User: The target is a periplasmic binding family protein from Helicobacter pylori: MDNFGLKYVKFGRADISVEKIVKENPEIIFIWWISPLSPEDVLNNPKFSTIKAIKNKQVYKLPTMDIGGPRAPLISLYIALKAHPEAFKGVDINAMIKDYYKVVFGLNDTEIEPFLWH

The starting binder is a 68-residue minibinder: QIDEEKAEKAFLKLFEIIKKLLKEGGYENISAVNGDFNLTDFDAKDQLKGLREFIKKEKEEEEEEEEQ

Predicted complex (target, then binder):
């Protein structure tokens, strides 16, 4: 089985050079929510045109969630789901998200609805 | 009222479920290019500080509301 480490890049608050990003040639890029960049800004940057993530349009902006806060595992879930959707085939993602919000934040179903993905 | 024990268990459990699904699918050593985080090789307990701070603030706000 061809397993590969997925490399990703966090934009916005990291001092990572264009040269390093191109050298690492990541398969997927996640833009930190604080960054003013959209996925389209990254996809259309000619300096990144040789990067696998750009060629395959695997550029996503992270949800508005604090990395060090109570939603940290939801950030990991988002990254994992986008990076390896096949690992989650048959998994009810929205049920996992609902349960997490109910337990950790005390929200009801109506209050959770805006936080569901897709 | 947030139940701290349940919240910490849910926090840790969700991280462990994600790691398990990735490992069972054969996707290991997933890391940021800058080295910030490896999704399959980290101790989820090291991430609890942010959750605990959130819970502490929520309890302090509830106590203030009850005293008014």
């Amino acid at each position: 089985m061809d397993n590969f480490g997925l490399k990703y890049v966090k934009f916005g608050r990291a001092d990572i050079s264009v040269e390093k990003i191109v050298k690492e040639n990541p398969e997927i890029i996640f833009i930190w929510w604080i960054s003013p960049l959209s996925p389209e800004d990254v996809l259309n940057n000619p300096k990144f045109s040789t990067i696998k993530a750009i060629k395959n349009k695997q550029v996503y902006k992270l949800p508005t969630m604090d990395i060090g806060g109570p939603r940290a595992p939801l950030i990991s879930l988002y990254i994992a789901l986008k990076a390896h959707p096949e690992a989650f085939k048959g998994v009810d993602i929205n049920a996992m998200i609902k349960d997490y919000y109910k337990v950790v934040f005390g929200l009801n179903d109506t209050e959770i609805e805006p936080f569901l993905w897709h | 009222q947030i139940d701290e024990e349940k919240a910490e268990k849910a926090f840790l459990k969700l991280f462990e479920i994600i790691k398990k699904l990735l490992k069972e699918g054969g996707y290991e050593n997933i890391s940021a290019v800058n080295g910030d985080f490896n999704l399959t090789d980290f101790d989820a307990k090291d991430q609890l500080k942010g959750l605990r701070e959130f819970i502490k603030k929520e309890k302090e706000e509830e106590e203030e509301e009850e005293e008014q």

Where do they meet?

Model: The binder's first helix covers a largely nonpolar patch that includes the target's Pro73, Leu77 and Tyr100. A long loop runs past target Tyr8, Ile79 and His84, and the second helix meets target Pro70 and Phe105. All structures here are predicted, and each binding outcome is computed from them rather than measured.

User: With the start as the reference, what about swapping binder isoleucine 30 to valine and glutamine 47 to lysine? Ile30 rests on target Leu6 and His84; Gln47 has no lasting contact.

Model: The pair is expected to enhance affinity and becomes the reference. Val30 only grazes the target and Lys47 stays free, but binder Phe37 gains target Ile67 and Ile79, suggesting a better-seated loop.

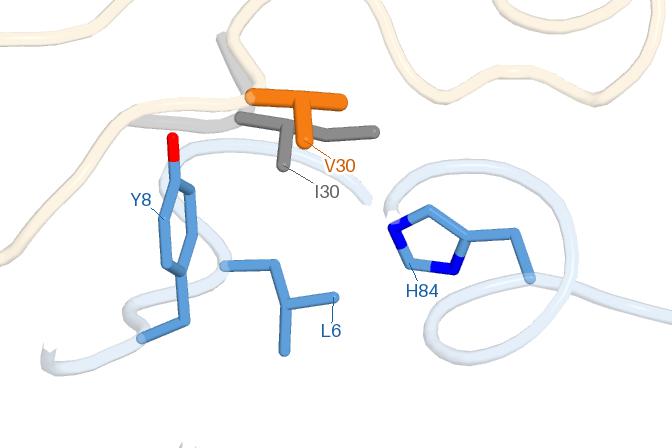
Isoleucine 30 to valine by target Leu6, Tyr8 and His84, with the old side chain gray, the new orange and the target blue. The close-ups each come from a single predicted structure, whose polar contacts are dashed; some don't hold up in repeat predictions, and the text doesn't count them.

User: And phenylalanine 11 to tyrosine with leucine 39 to phenylalanine? Phe11 touches target Ala72, Pro73 and Tyr100; Leu39 touches Ser76, Ile79 and Ala80.

Model: Expect sharply reduced affinity. Tyr11 loses Ala72, while Phe39 keeps its partners. A hydroxyl may be costly to bury, or position 39 may be crowded.

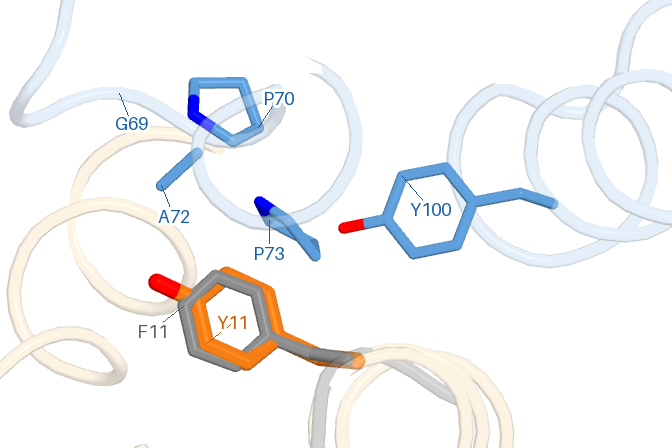
Phenylalanine 11 to tyrosine by target Ala72, Pro73 and Tyr100.

User: Glutamate 28 to proline and phenylalanine 37 to leucine? Glu28 brushes target Asn3 and Phe4; Phe37 lies against Tyr8, Ile67 and Ile79.

Model: These are expected to reduce affinity. Pro28 stays peripheral. Leu37 keeps Ile79 and makes a backbone hydrogen bond to Tyr8 but loses Ile67, perhaps lacking the ring's reach.

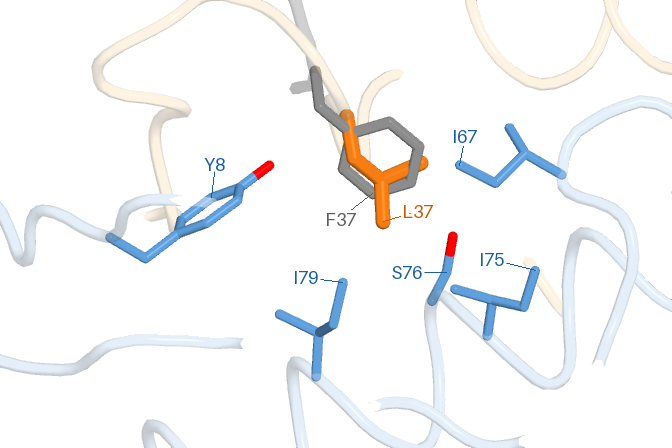
Phenylalanine 37 to leucine by target Tyr8, Ile67 and Ile79.

User: Alanine 32 to phenylalanine, valine 33 to arginine, leucine 39 to phenylalanine and phenylalanine 54 to tyrosine? Ala32 touches target Tyr8; Val33 touches Lys7, Tyr8 and Glu24, pairing backbones with Tyr8; Phe54 covers Pro70 and Phe105.

Model: A large reduction in affinity is expected. Phe32 reaches Ile79, Tyr54 keeps its partners and Arg33 forms a salt bridge with Glu24. That may not repay Arg33's lost strand pairing or Phe39's loss of Ile79 and Ala80.

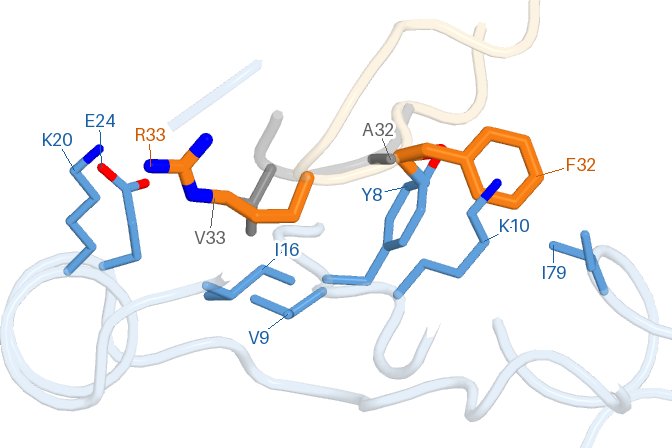
Valine 33 to arginine and alanine 32 to phenylalanine by target Tyr8, Glu24 and Ile79.

User: Phenylalanine 37 to alanine, plus glycine 50 to asparagine? Gly50 skims target Gly68, Gly69 and Pro70.

Model: Affinity is expected to fall steeply. Asn50 hydrogen-bonds to Gly68's backbone, but Ala37 holds no steady contact, probably leaving nonpolar surface uncovered.

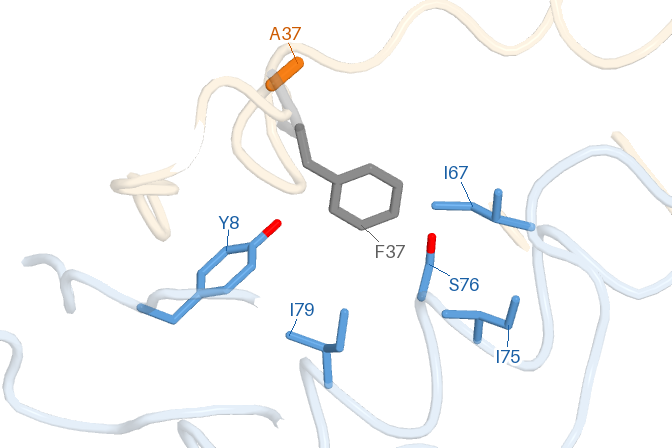
Phenylalanine 37 to alanine by target Tyr8, Ile67 and Ile79.

User: What about phenylalanine 37 to tyrosine and leucine 39 to tyrosine, both against target Ile79?

Model: They are expected to reduce affinity. Tyr37 hydrogen-bonds to target Ser76, but Tyr39 trades Ser76 and Ala80 for Tyr8, and binder Tyr27 loses target Glu86. The added bulk may displace the loop.

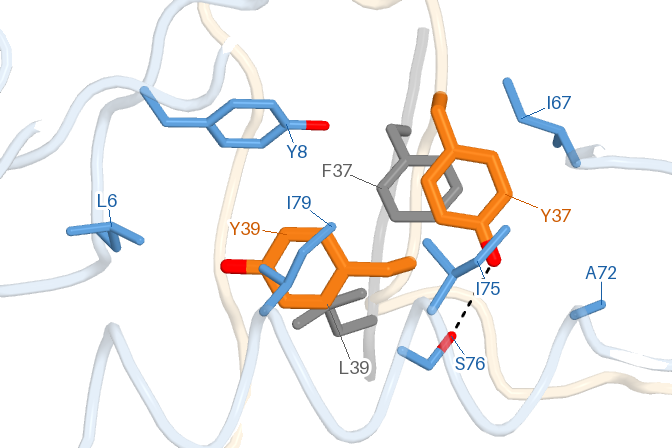
Phenylalanine 37 to tyrosine and leucine 39 to tyrosine by target Tyr8, Ser76 and Ile79.

User: Isoleucine 2 to valine and alanine 10 to isoleucine? Ile2 grazes target Val103 and Val104; Ala10 meets Tyr100 and Val103.

Model: Expected affinity is about unchanged, so the reference stays. Val2 settles on Val104 and Ile10 adds Asp99, while binder Tyr27 loses Glu86. Position 10 seems to have room to spare.

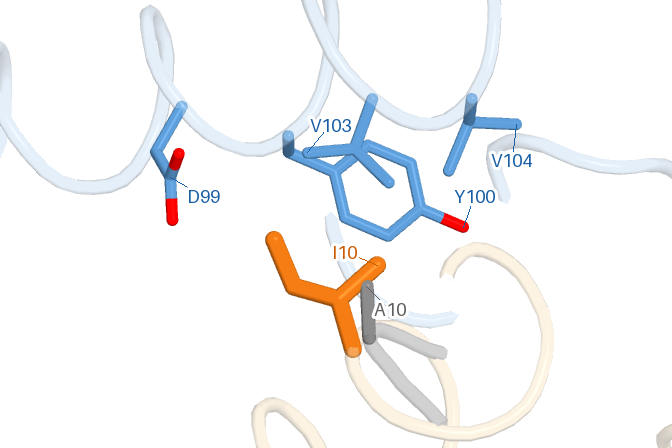
Alanine 10 to isoleucine by target Asp99, Tyr100 and Val103.

User: Glutamate 28 to methionine, near target Phe4, with alanine 32 to phenylalanine, on Tyr8?

Model: This design is expected to reduce affinity. The binder shifts: Met28 pairs backbones with target Gly5 and Lys7, and Phe32 adds target Phe30, Trp32 and Ile79. Binder Leu14 loses Leu74 and Tyr27 loses His84 and Glu86, which may outweigh the gains.

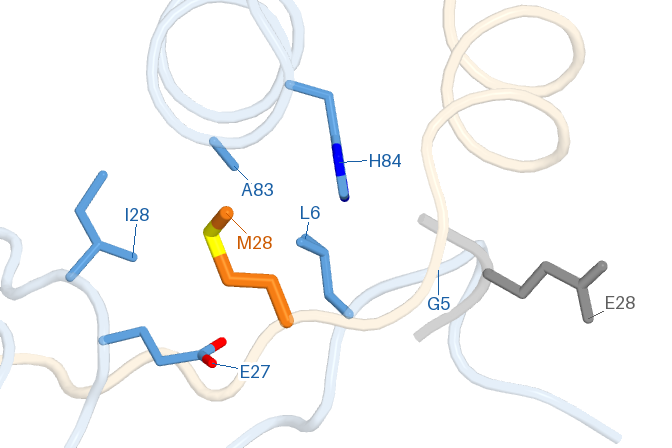
Glutamate 28 to methionine by target Gly5, Ala83 and His84, with the old binder laid onto the new pose.

User: Phenylalanine 11 to tyrosine, leucine 14 to alanine, leucine 21 to phenylalanine and valine 33 to glutamate? Leu14 contacts target Pro73, Leu74 and Tyr100; Leu21 contacts Phe88 and Val91.

Model: Greatly reduced affinity is expected, with no reliable placement of the binder. Ala14 might leave a cavity and Glu33 might repel target Glu24, but that is conjecture.

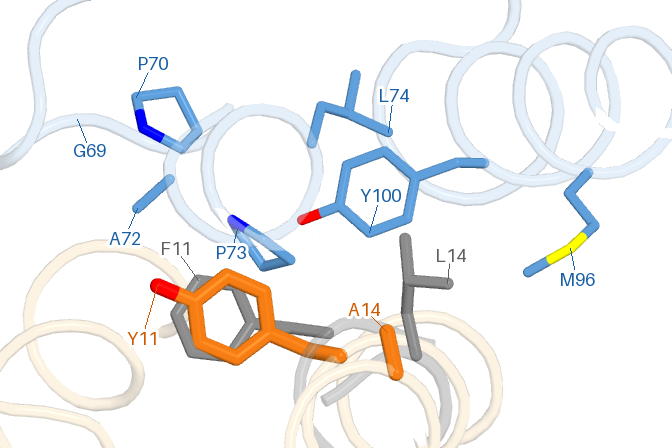
Phenylalanine 11 to tyrosine and leucine 14 to alanine by target Pro73, Leu74 and Tyr100.

User: Tyrosine 27 to glutamine, glutamate 28 to aspartate, serine 31 to aspartate and phenylalanine 54 to glutamine? Tyr27 lies on target His84 and Ala87 and hydrogen-bonds to Glu86; Ser31 brushes Leu6 and Tyr8.

Model: These are expected to reduce affinity severely. The binding position is too uncertain to read contacts, though losing the aromatic rings is a plausible cause.

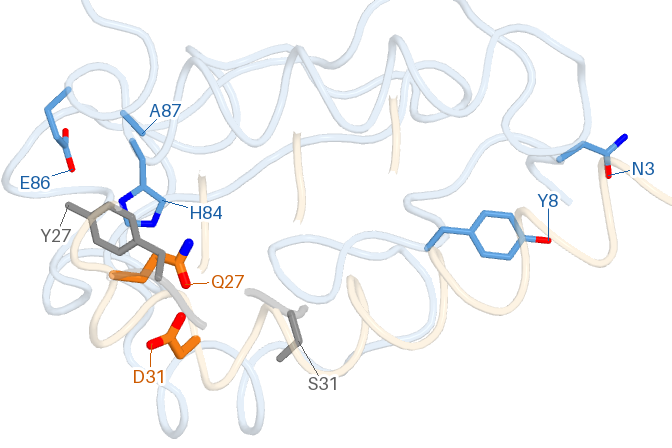
Tyrosine 27 to glutamine and serine 31 to aspartate by target Tyr8, His84 and Glu86.

User: Lysine 6 to arginine, with tyrosine 27 to phenylalanine? Lys6 just reaches target Val103.

Model: Affinity is expected to hold about level, and neither swap is kept. Arg6 leans on Val103, and Phe27 retains His84 and Ala87. The lost hydrogen bond to Glu86 appears dispensable.

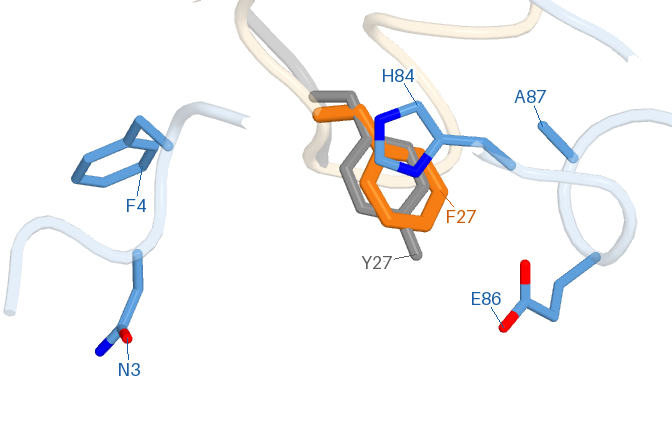
Tyrosine 27 to phenylalanine by target His84, Glu86 and Ala87.

User: Glycine 25 to lysine, glutamate 28 to proline, serine 31 to aspartate and valine 33 to serine? Gly25 has no stable partner; Val33 lies along the target's strand.

Model: The expected reduction in affinity is large. Lys25 reaches target Ala87 and Asp31 engages Asn3, but Ser33 lets go, possibly loosening the loop.

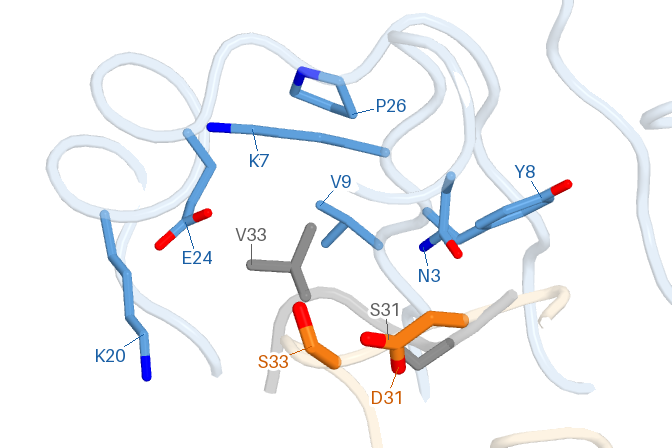
Valine 33 to serine and serine 31 to aspartate by target Asn3, Tyr8 and Glu24.

User: Leucine 21 to tyrosine, on target Phe88 and Val91, plus serine 31 to aspartate, alanine 32 to phenylalanine and valine 33 to glycine, all near Tyr8?

Model: Expect reduced affinity. Tyr21 keeps its partners and Phe32 finds Ile79, but Asp31 and Gly33 detach, and binder Leu39 loses Ile79. Position 33 may need a nonpolar side chain.

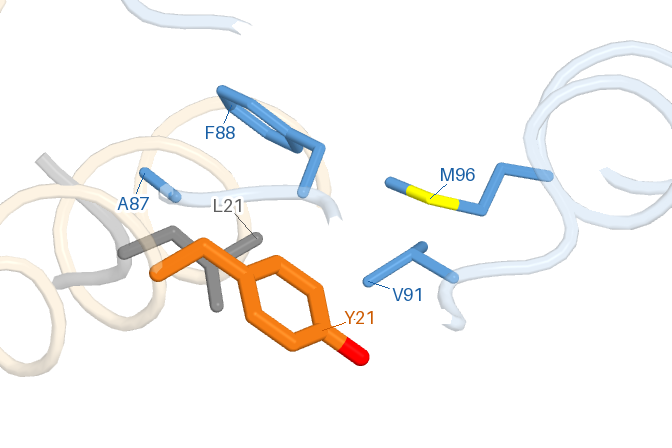
Leucine 21 to tyrosine by target Phe88 and Val91.

User: Leucine 39 to isoleucine and phenylalanine 54 to leucine, on target Ile79 and Phe105 respectively?

Model: Though conservative, these are expected to reduce affinity greatly. Ile39 loses Ile79, and binder Tyr27 loses Glu86. Leu54 keeps its partners but presumably covers them less fully.

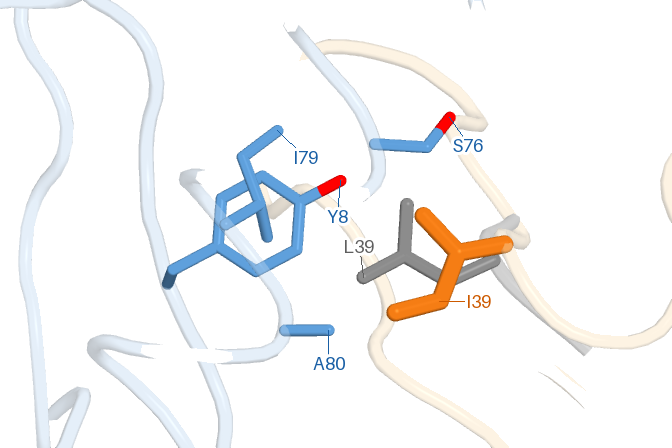
Leucine 39 to isoleucine by target Ser76, Ile79 and Ala80.

User: Phenylalanine 11 to tyrosine with phenylalanine 37 to tyrosine, on target Pro73 and Ile67 respectively?

Model: A steep drop in affinity is expected. Tyr11 adds target Pro70, and Tyr37 adds Trp32 and Ile75, so the contacts don't explain it. Burying hydroxyls may be the cost.

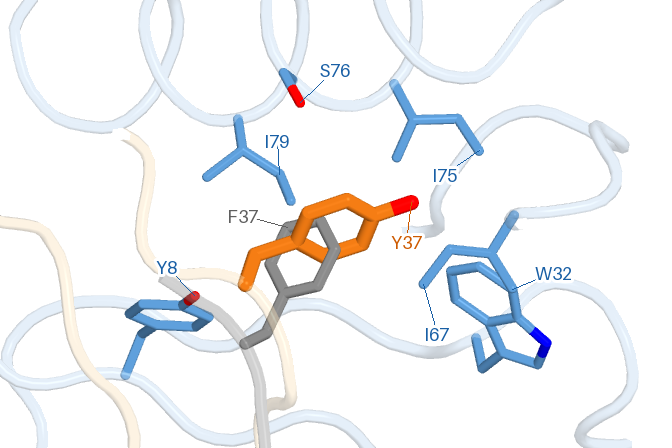
Phenylalanine 37 to tyrosine by target Trp32, Ile67 and Ile75.

User: Phenylalanine 15 to tryptophan, valine 33 to tyrosine, leucine 39 to alanine and glycine 50 to threonine? Phe15 sits on target Ala72, Pro73 and Ser76.

Model: They are expected to reduce affinity sharply, and no dependable pose emerges. Crowding or lost packing at position 39 could be responsible.

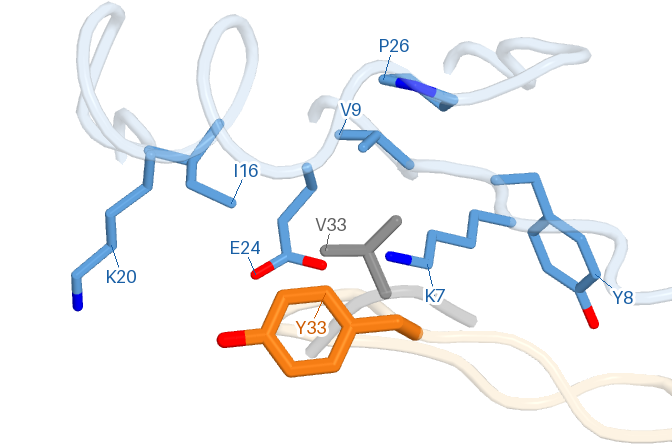
Valine 33 to tyrosine by target Lys7, Tyr8 and Glu24.

User: Alanine 10 to methionine, phenylalanine 15 to aspartate, tyrosine 27 to alanine and valine 30 to serine? The first two sit by target Tyr100 and Pro73, the others by His84.

Model: Affinity is expected to decline. Met10 adds Asp99 and Val104, and Ser30 hydrogen-bonds to Leu6 and His84. But Asp15 hardly reaches Pro73 and Ala27 keeps only His84, so lost ring packing probably dominates.

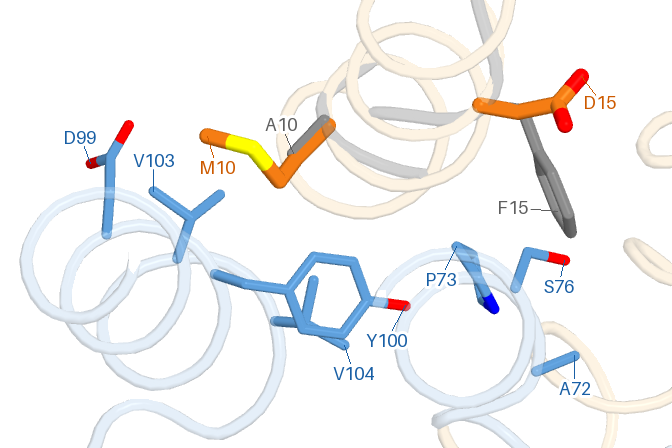
Alanine 10 to methionine and phenylalanine 15 to aspartate by target Pro73, Tyr100 and Val104.

User: Glycine 25 to alanine, alanine 32 to phenylalanine, valine 33 to isoleucine and phenylalanine 54 to tryptophan? Gly25 is free, Ala32 and Val33 touch target Tyr8, and Phe54 covers Pro70 and Phe105.

Model: This set is expected to enhance affinity and becomes the reference. Ala25 meets target Ala87, Phe32 contacts Leu6, Phe30 and Ile79, and Trp54 adds Val104. Ile33 keeps only Glu24, so strand pairing seems optional. Broader nonpolar coverage may explain the gain, though no swap is isolated.

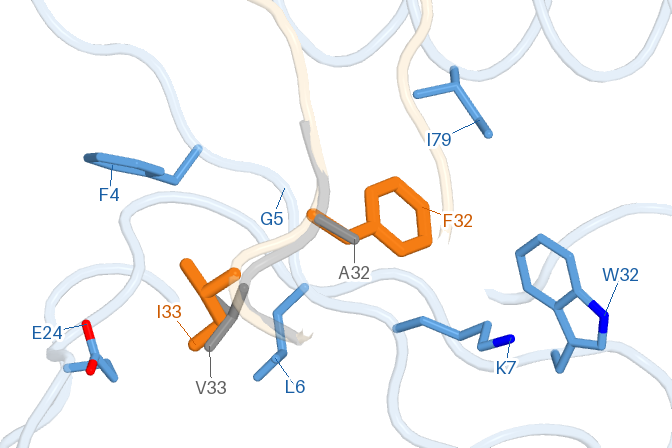
Valine 33 to isoleucine and alanine 32 to phenylalanine by target Leu6, Glu24 and Ile79.

User: Which design is best overall?

Model: That one, whose predicted interface is confident. It carries Ala25, Val30, Phe32, Ile33, Lys47 and Trp54: QIDEEKAEKAFLKLFEIIKKLLKEAGYENVSFINGDFNLTDFDAKDKLKGLREWIKKEKEEEEEEEEQ

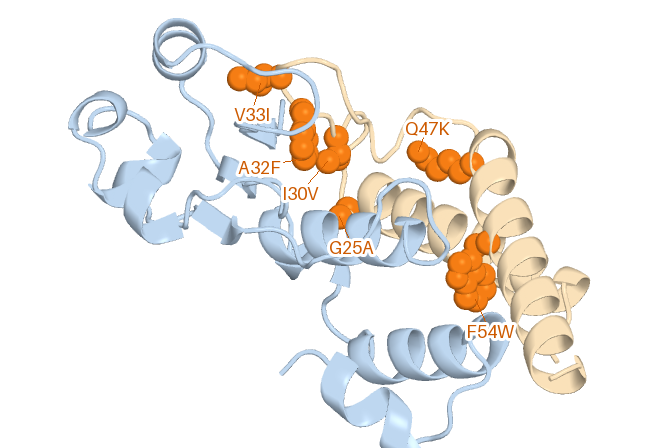
The final complex, target pale blue and binder pale orange, with side chains changed from the start as orange spheres.

User: What does this target want?

Model: The predictions favor a nonpolar first helix, with binder Phe11, Leu14, Phe15, Ile18, Leu21 and Leu22 along the target surface from Pro73 to Phe88. In the loop they favor a ring at 27, valine or isoleucine at 33, and Phe37 and Leu39 against target Ile79. Position 54 suits phenylalanine or tryptophan over target Pro70 and Phe105. Phe32 helps or is tolerated in the final combination, but also appears in weaker designs.

Since swaps come in groups, individual blame is uncertain. Still, the predictions argue against tyrosine at 11 or 37, replacing Leu39, polar residues at 33, and trading nonpolar packing for hydrogen bonds or salt bridges.